A tyrosine on a β-strand of neutrophil gelatinase-associated lipocalin, the target here, meets all three binding loops of the starting nanobody. The structures are computed, and each effect described rests on a prediction about the interface, with nothing measured.

Target sequence: MPLGLLWLGLALLGALHAQAQDSTSDLIPAPPLSKVPLQQNFQDNQFQGKWYVVGLAGNAILREDKDPQKMYATIYELKEDKSYNVTSVLFRKKKCDYWIRTFVPGCQPGEFTLGNIKSYPGLTSYLVRVVSTNYNQHAMVFFKKVSQNREYFKITLYGRTKELTSELKENFIRFSKSLGLPENHIVFPVPIDQCIDG

Starting nanobody: QVQLAESGGGLVQAGGSLRLSCAASGRTPYILKMGWFRQAPGKERDFVAGISLLFRKIYYADSVKGRFTITRDNYKNTLYLQMDSLKPEDTAVYYCKGNFGPENRRTAEDVWGQGTLVTVSS

The two are predicted to dock like this:
């Protein structure tokens, strides 16, 4: 099961959480939020549009050489009320899957919660924090959720293109490790052409 | 939920023009993309033209590029296909397809219209 799909499923409907939520599994603890920077002066209008998921790390993310994670894209569309429509597009089983949710502004600019969280079975908490971005090339975004009383976190490395510099990828690795993640919980999805370009 | 209805098909001479319409009715929360497909007798259903609202892009099959124009009406949930310089090989049943994303769902929904027949005579 693709790890990105697991996170999307847990965020939206919880439908795939059973494969990653073995009740006997030890999860790396989520870091204190004091370790997670916030992008200063976040510009919600500039963050809009398509981001490719170039890097993915988290306590439920595990590198799998036999079935490598395929790259997916996430599109942010700012609504009149300043929430985002957030749509992820994945190539799965020879078709394009679309996952849709709403990010509602949180306590400070660059932070969000999940809209209509009660519609997601077992999901009791959901936090999004934009760690850093220059808006036209790259971003790092931190996610934390509590699903079925288990705390999950992930970091996404977003690119406006499917490739980012080695420097940016190494920075993403260093940041992910600073949050307690070992290298086997850090993956770089394989670029594809299906679904994610339009 | 959402339903698509095509109109504007008919019989036209080669070189003529037709304008197809596709009206969406019912609840239509998020439109990700809409498009036209066609099925000629004895053939499979082929892509003709599409608009991705999500990616803000327009696409045409090579066989219709330069002759067909896809548009979406301003504030209505209506998709159009202007077909110019029609050829007998354009004869087919034309289907409207929409991909709609209801809020708080994992997967967007594909919806097809029932089709409208276009016949191009020599």
């Amino acid at each position: 099961m693709p790890l990105g799909l697991l996170w999307l499923g847990l965020a939206l409907l919880g439908a795939l959480h059973a494969q990653a939520q073995d009740s006997t599994s030890d999860l790396i603890p989520a870091p204190p939020l004091s370790k997670v920077p916030l992008q200063q002066n976040f510009q919600d209008n500039q963050f809009q549009g398509k981001w490719y998921v170039v890097g993915l790390a988290g306590n439920a993310i595990l590198r799998e050489d036999k079935d490598p994670q395929k790259m997916y894209a996430t599109i942010y569309e700012l609504k009149e009320d300043k929430s985002y429509n957030v749509t992820s597009v994945l190539f799965r089983k020879k078709k394009c899957d679309y996952w849709i949710r709403t990010f509602v502004p949180g306590c400070q600019p660059g932070e969000f919660t999940l809209g209509n969280i009660k519609s997601y079975p077992g999901l009791t908490s959901y936090l999004v924090r934009v760690v850093s971005t220059n808006y036209n090339q790259h971003a790092m975004v931190f996610f934390k959720k509590v699903s079925q009383n288990r705390e999950y976190f992930k970091i996404t490395l977003y690119g406006r293109t499917k490739e980012l510099t080695s420097e940016l990828k190494e920075n993403f690795i260093r940041f992910s490790k600073s949050l307690g993640l070992p290298e086997n919980h850090i993956v770089f999805p394989v670029p594809i052409d299906q679904c994610i370009d339009g | 939920q959402v339903q698509l209805a095509e109109s504007g098909g008919g019989l036209v001479q080669a070189g003529g023009s037709l304008r197809l319409s596709c009206a969406a009715s019912g609840r239509t929360p998020y439109i990700l993309k809409m498009g036209w497909f066609r099925q000629a007798p004895g053939k499979e259903r082929d892509f003709v033209a599409g608009i991705s609202l999500l990616f803000r892009k327009i696409y045409y099959a090579d066989s219709v590029k330069g002759r067909f124009t896809i548009t979406r009406d301003n504030y209505k949930n209506t998709l159009y296909l202007q077909m110019d310089s029609l050829k007998p090989e354009d004869t087919a049943v034309y289907y409207c397809k929409g991909n709609f994303g209801p809020e708080n769902r994992r997967t967007a929904e594909d919806v097809w219209g029932q089709g409208t027949l276009v016949t191009v005579s020599s």

Numbering is sequential along each chain and follows no antibody scheme. The tyrosine is target Tyr98, contacted by the binder's Leu32 and Lys33 in CDR1, Leu54 in CDR2 and Thr107 in CDR3. Binder Phe55 lies between the target's strands and its C-terminal tail. Each step edits the best binder so far, called the template.

The first step puts leucine in place of Ala108 in CDR3, and the predicted effect on binding is an improvement. Alanine only grazes target Tyr98, whereas leucine rests against it, plausibly burying more of the ring. Binder Glu103 also gains contact with target Arg101, and binder Asn104 a hydrogen bond to the backbone of target Ser119. This variant becomes the template.

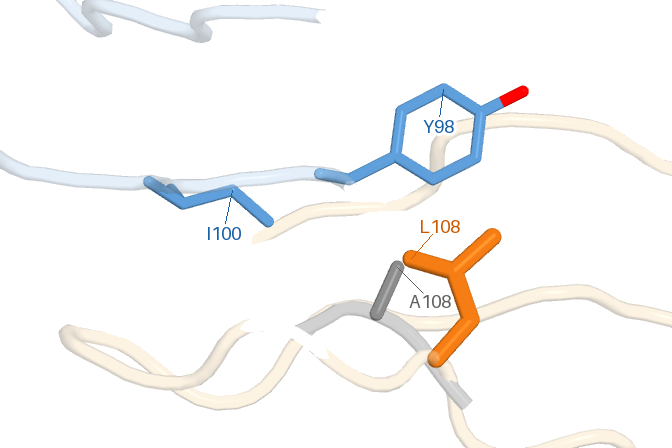
Leucine in place of Ala108 beside target Tyr98 and Ile100, with the old side chain gray, the new orange and target residues blue. Only one of the repeated predictions is pictured each time, with dashes for its possible hydrogen bonds; the text follows the consensus of the predictions, so the two can differ.

Glutamate in place of Lys57, together with proline in place of Leu108, pushes predicted binding sharply downward. In the template, the lysine hydrogen-bonds to the backbone of target Asp197 and the leucine covers target Tyr98; the variant cannot be placed reliably. Glutamate may repel the acidic tail, or proline may distort CDR3. Neither is kept.

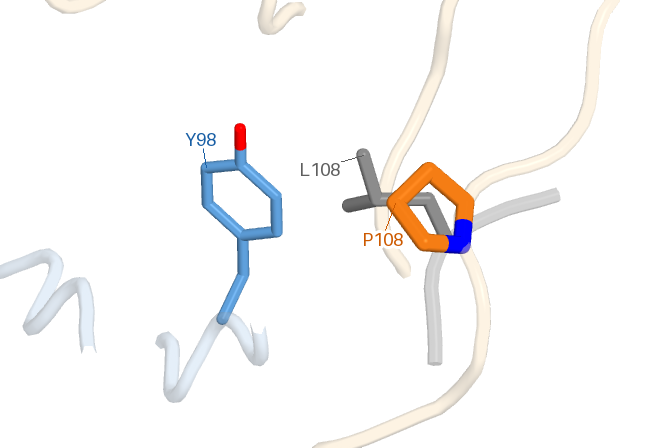
Proline in place of Leu108, with target Tyr98.

With isoleucine in place of Arg106 and glycine in place of Leu108, the binder is predicted to underperform the template. Isoleucine removes a positive charge near target Arg92, touches target Leu10 and pairs its backbone with target Tyr98. Glycine, however, hardly reaches that tyrosine, and binder Glu103 leaves target Arg101. The losses seem to outweigh the gains, and the template stands.

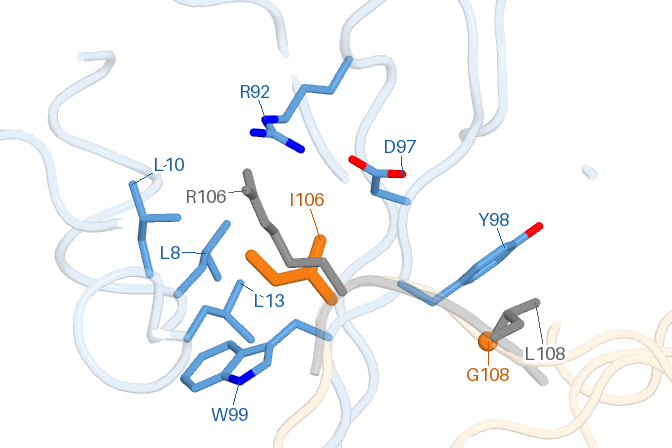
Isoleucine in place of Arg106 and glycine in place of Leu108, with target Leu10, Arg92 and Tyr98.

When lysine stands in place of Leu32 in CDR1, the modelled grip on the target loosens. Leucine only brushes target Ile100 here, yet the variant has no dependable position. A charge may be unwelcome beside this nonpolar surface, and the leucine stays.

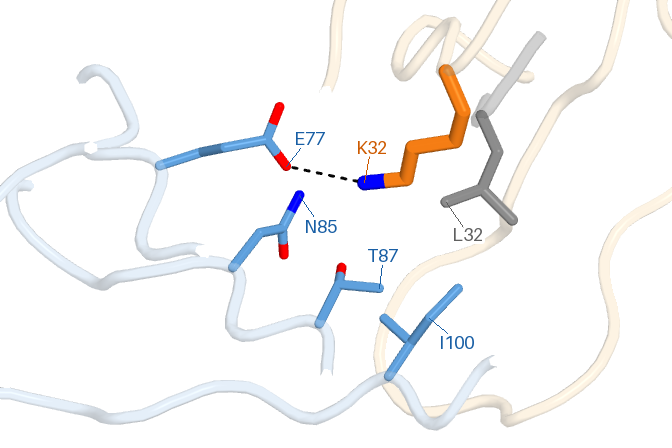
Lysine in place of Leu32, with target Glu77, Asn85, Thr87 and Ile100.

The predicted effect of leucine in place of Gly101 and alanine in place of Leu108, judged against the template, is an improvement. Glycine scarcely meets target Ile100, while the new leucine lies against both it and target Tyr98. Position 108 reverts to a glancing contact, the binder shifts, and its Glu103 and Asn104 lose interactions. Covering two neighboring hydrophobic side chains probably repays these losses. Both edits are carried forward.

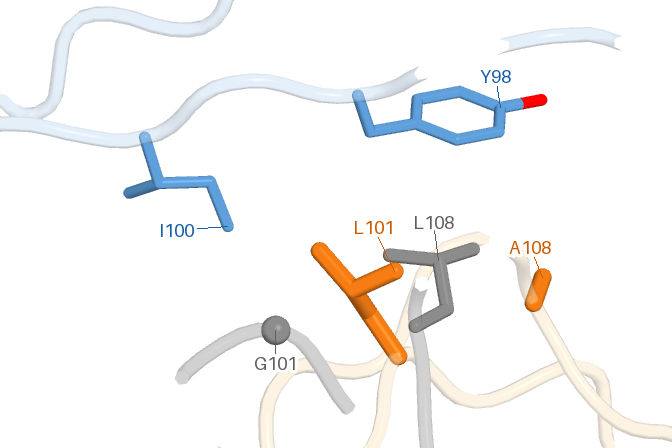
Leucine in place of Gly101 and alanine in place of Leu108, with target Tyr98 and Ile100.

In CDR2, glutamate in place of Leu54 with tryptophan in place of Tyr59 drives computed binding far downward. The leucine nestles among target Ile75, Thr87 and Tyr98, while the tyrosine merely skims target Gly198. No trustworthy arrangement emerges for the variant, which is dropped. Burying a carboxylate is the likelier cost, though tryptophan's bulk may contribute.

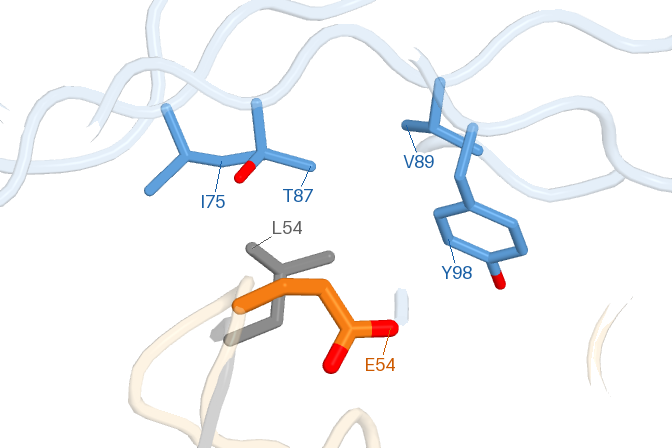
Glutamate in place of Leu54, with target Ile75, Thr87, Val89 and Tyr98.

With phenylalanine in place of Arg56 and asparagine in place of Arg105, the binder is expected to fall short of the template. Position 56 trades a hydrogen bond to target Gln48 for contact with target Glu77, an unpromising partner for a nonpolar ring. Position 105 loses its faint touch on target Tyr98. Although binder Arg106 gains contact with that tyrosine, binder Phe55 and Lys57 both release target Asp197. The pair is discarded.

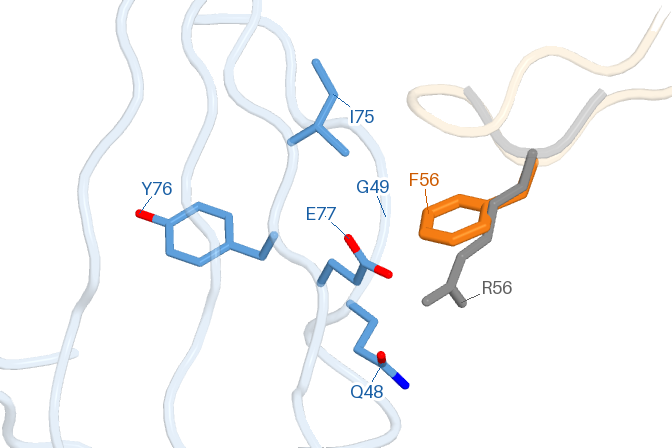
Phenylalanine in place of Arg56, with target Gln48, Ile75 and Glu77.

Given phenylalanine in place of Leu101 and leucine in place of Arg106, the predicted grip loosens greatly. The ring retains target Tyr98 and Ile100 and adds target Trp99. Leucine at 106 still meets that tryptophan but lacks arginine's contact with target Leu13 and its backbone hydrogen bond to target Tyr98. The lost pairing may matter most, though neither edit is tested alone. The template is unchanged.

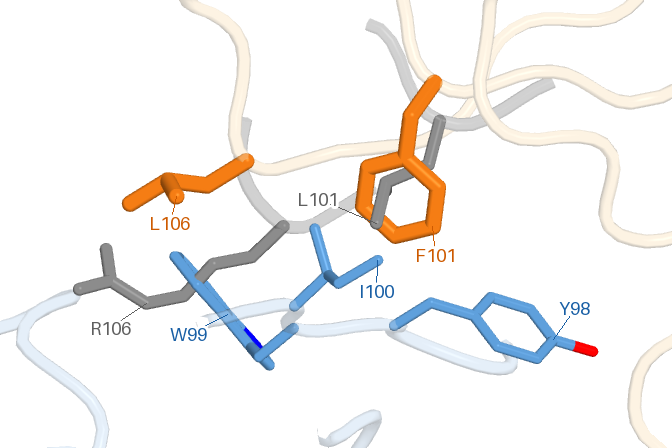
Phenylalanine in place of Leu101 and leucine in place of Arg106, with the old binder overlaid on the new pose beside target Tyr98, Trp99 and Ile100.

The computed effect of glycine in place of Asn104 and serine in place of Arg105 is roughly neutral. The asparagine has no lasting partner, the arginine only grazes target Tyr98, and neither replacement engages the target. These side chains seem to contribute little at this stage, and the template is retained.

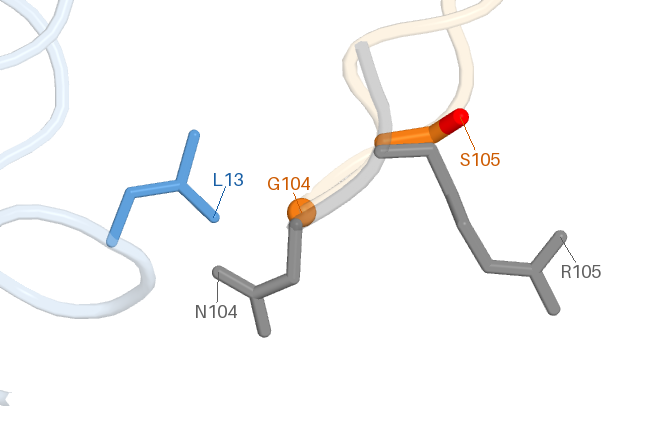
Glycine in place of Asn104 and serine in place of Arg105, with target Leu13.

Leucine in place of Phe55, combined with glutamine in place of Arg56, sends predicted binding steeply downward. The template's ring spans target Lys50, Ile75 and the tail from Ile196 to Gly198, while its arginine hydrogen-bonds to target Gln48. The variant finds no convincing placement and is set aside. Leucine may be too small to bridge strand and tail, although glutamine could share the blame.

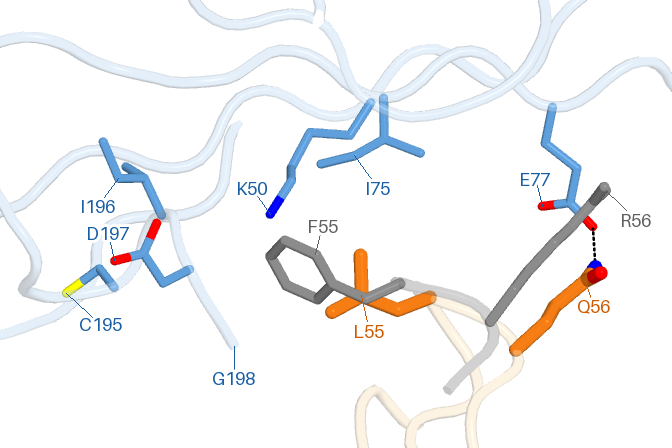
Leucine in place of Phe55 and glutamine in place of Arg56, with target Lys50, Ile75, Glu77 and Cys195 to Gly198.

With tyrosine in place of Phe55 and lysine in place of Arg106, the binder is predicted to trail the template by a wide margin. Tyrosine gains a hydrogen bond to the backbone of target Cys195 but gives up target Ile196 and Asp197, and binder Lys57 loses its bond to the tail. Lysine at 106 keeps the backbone pairing and the contact with target Trp99, but sits near the positive target Arg92. Either change, though chemically conservative, could be costly, and neither is adopted.

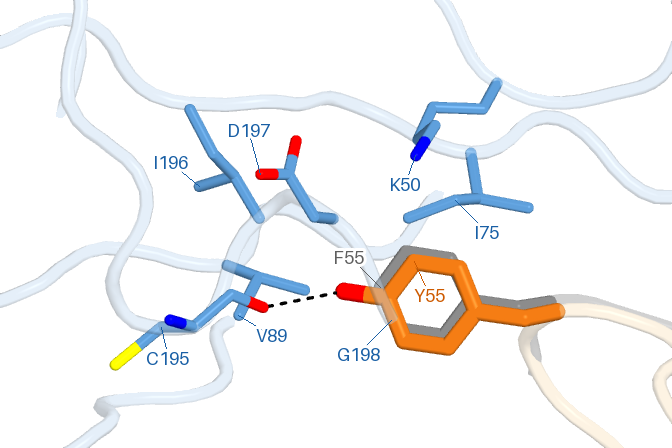
Tyrosine in place of Phe55, with target Lys50, Ile75, Val89 and Cys195 to Gly198.

For the variant with phenylalanine in place of Leu32 and isoleucine in place of Phe55, the modelled grip slackens severely. The original residues rest on target Tyr98 and across the strand and tail, respectively, but the new complex is too uncertain to read. Branched isoleucine may be a poor substitute for a flat ring. The template stands.

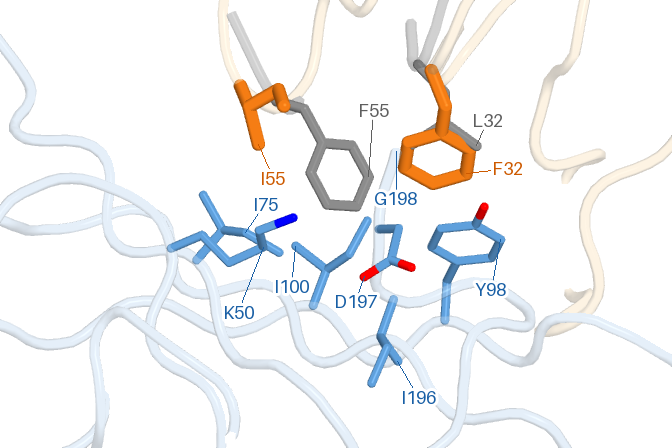
Phenylalanine in place of Leu32 and isoleucine in place of Phe55, with target Lys50, Ile75, Tyr98 and Ile196.

The predicted effect of phenylalanine in place of Leu32 alone is a reduction. It is milder than in the preceding step, suggesting that isoleucine at 55 adds harm there. The ring keeps target Tyr98 and adds target Ile100, binder Arg56 forms a salt bridge with target Glu77, and binder Ala108 settles on target Tyr98. These gains leave the decline unexplained, and the edit is dropped.

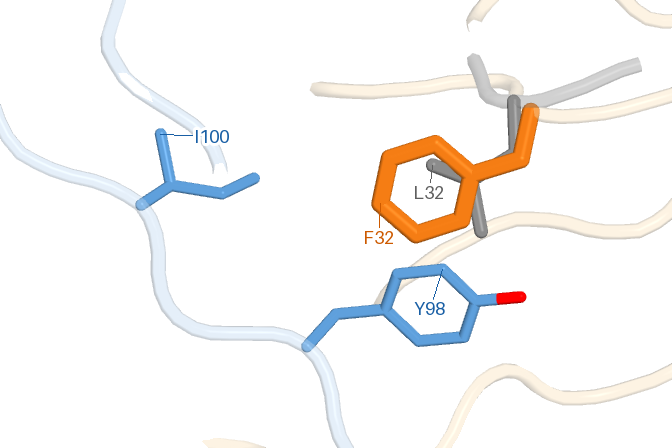
Phenylalanine in place of Leu32, with target Tyr98 and Ile100.

Histidine in place of Tyr59 with valine in place of Leu101 moves predicted binding essentially nowhere. Histidine forfeits only a marginal touch on target Gly198, and valine covers target Tyr98 and Ile100 as leucine does. A smaller aliphatic side chain apparently suffices at 101, but the template remains as it is.

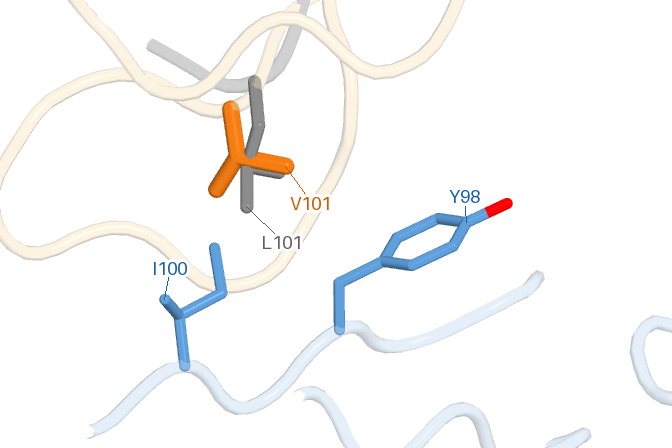
Valine in place of Leu101, with target Tyr98 and Ile100.

With serine in place of Pro29, the binder is expected to match the template. Neither residue makes persistent contact from this CDR1 position, which probably explains the indifference. Proline stays.

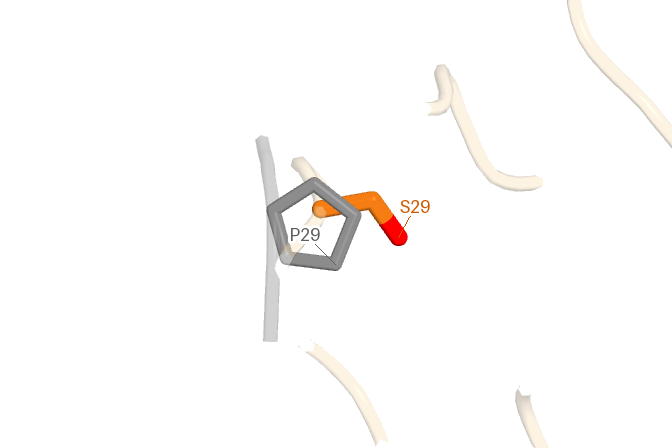
Serine in place of Pro29, with no target residue near enough to draw.

With asparagine in place of Ser52 and phenylalanine in place of Thr107, the computed grip tightens. Threonine only skims target Lys95, Cys96 and Asp97, whereas the ring lies along all three; asparagine adds a faint touch on target Gly198 where serine has none. Salt bridges also form from binder Arg56 to target Glu77 and from binder Arg106 to target Asp97. The broad ring seems the likelier contributor, though its effect is not isolated. Both edits enter the template.

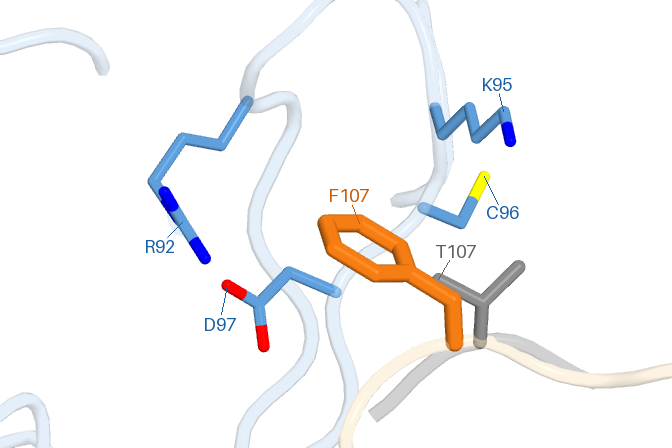
Phenylalanine in place of Thr107, with target Arg92, Lys95, Cys96 and Asp97.

The predicted effect of leucine in place of Ile31 and serine in place of Asn99 is an improvement. Neither position holds the target before or after, so their contacts offer no explanation, although an influence on loop shape is possible. Both are carried forward.

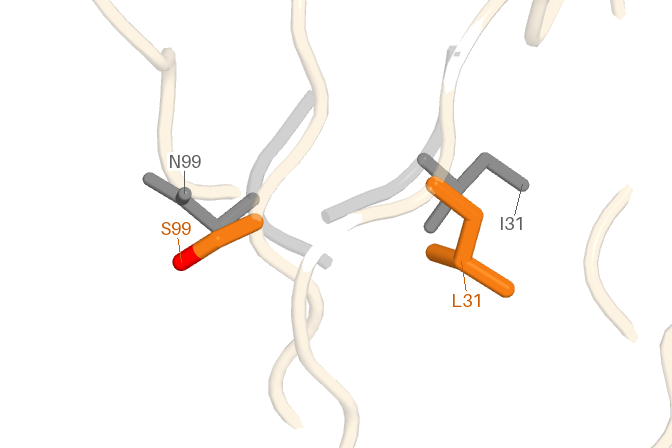
Leucine in place of Ile31 and serine in place of Asn99, with no target residue near enough to draw.

Phenylalanine in place of Leu32, now with proline in place of Glu103, pushes modelled binding strongly downward. Position 32 still meets target Tyr98, and position 103 remains unengaged. Binder Arg106, however, loses target Leu10 and its hydrogen bonds to the backbones of target Leu8 and Gly9, and approaches target Arg92. Proline may reshape CDR3, compounding the cost already seen for phenylalanine. Neither edit is kept.

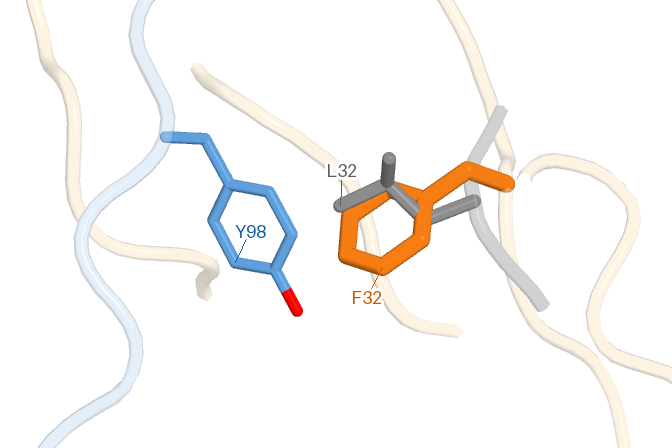
Phenylalanine in place of Leu32, with target Tyr98.

The best design therefore carries Leu31, Asn52, Ser99, Leu101 and Phe107. Its interface is modelled with confidence, and it is predicted to bind far better than the starting nanobody.

Final sequence: QVQLAESGGGLVQAGGSLRLSCAASGRTPYLLKMGWFRQAPGKERDFVAGINLLFRKIYYADSVKGRFTITRDNYKNTLYLQMDSLKPEDTAVYYCKGSFLPENRRFAEDVWGQGTLVTVSS

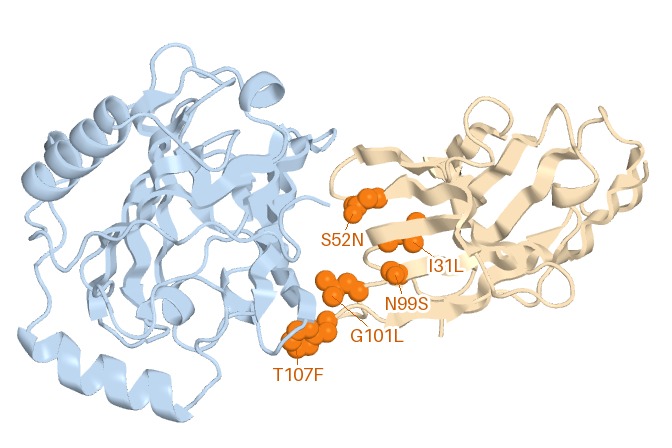
The whole final complex, with the target pale blue, the binder pale orange and side chains that differ from the start as orange spheres.

The predictions favor a binder that covers target Tyr98 and its neighbors with aliphatic side chains: leucine at 32 and 54, and leucine or valine at 101. They also favor phenylalanine at 55, bridging the target's strands and tail, and at 107, along target Lys95 to Asp97. Basic residues complete the interface, with binder Arg56 facing target Glu77, binder Lys57 reaching the backbone of target Asp197, and binder Arg106 meeting target Asp97 while pairing its backbone with target Tyr98.

Binder positions 29, 59, 104 and 105 appear to tolerate some change. The predictions disfavor lysine or phenylalanine at 32 and, on the weaker evidence of paired edits, glutamate at 54 or 57, proline at 103 or 108, and every replacement tried for binder Phe55, Arg56 and Arg106.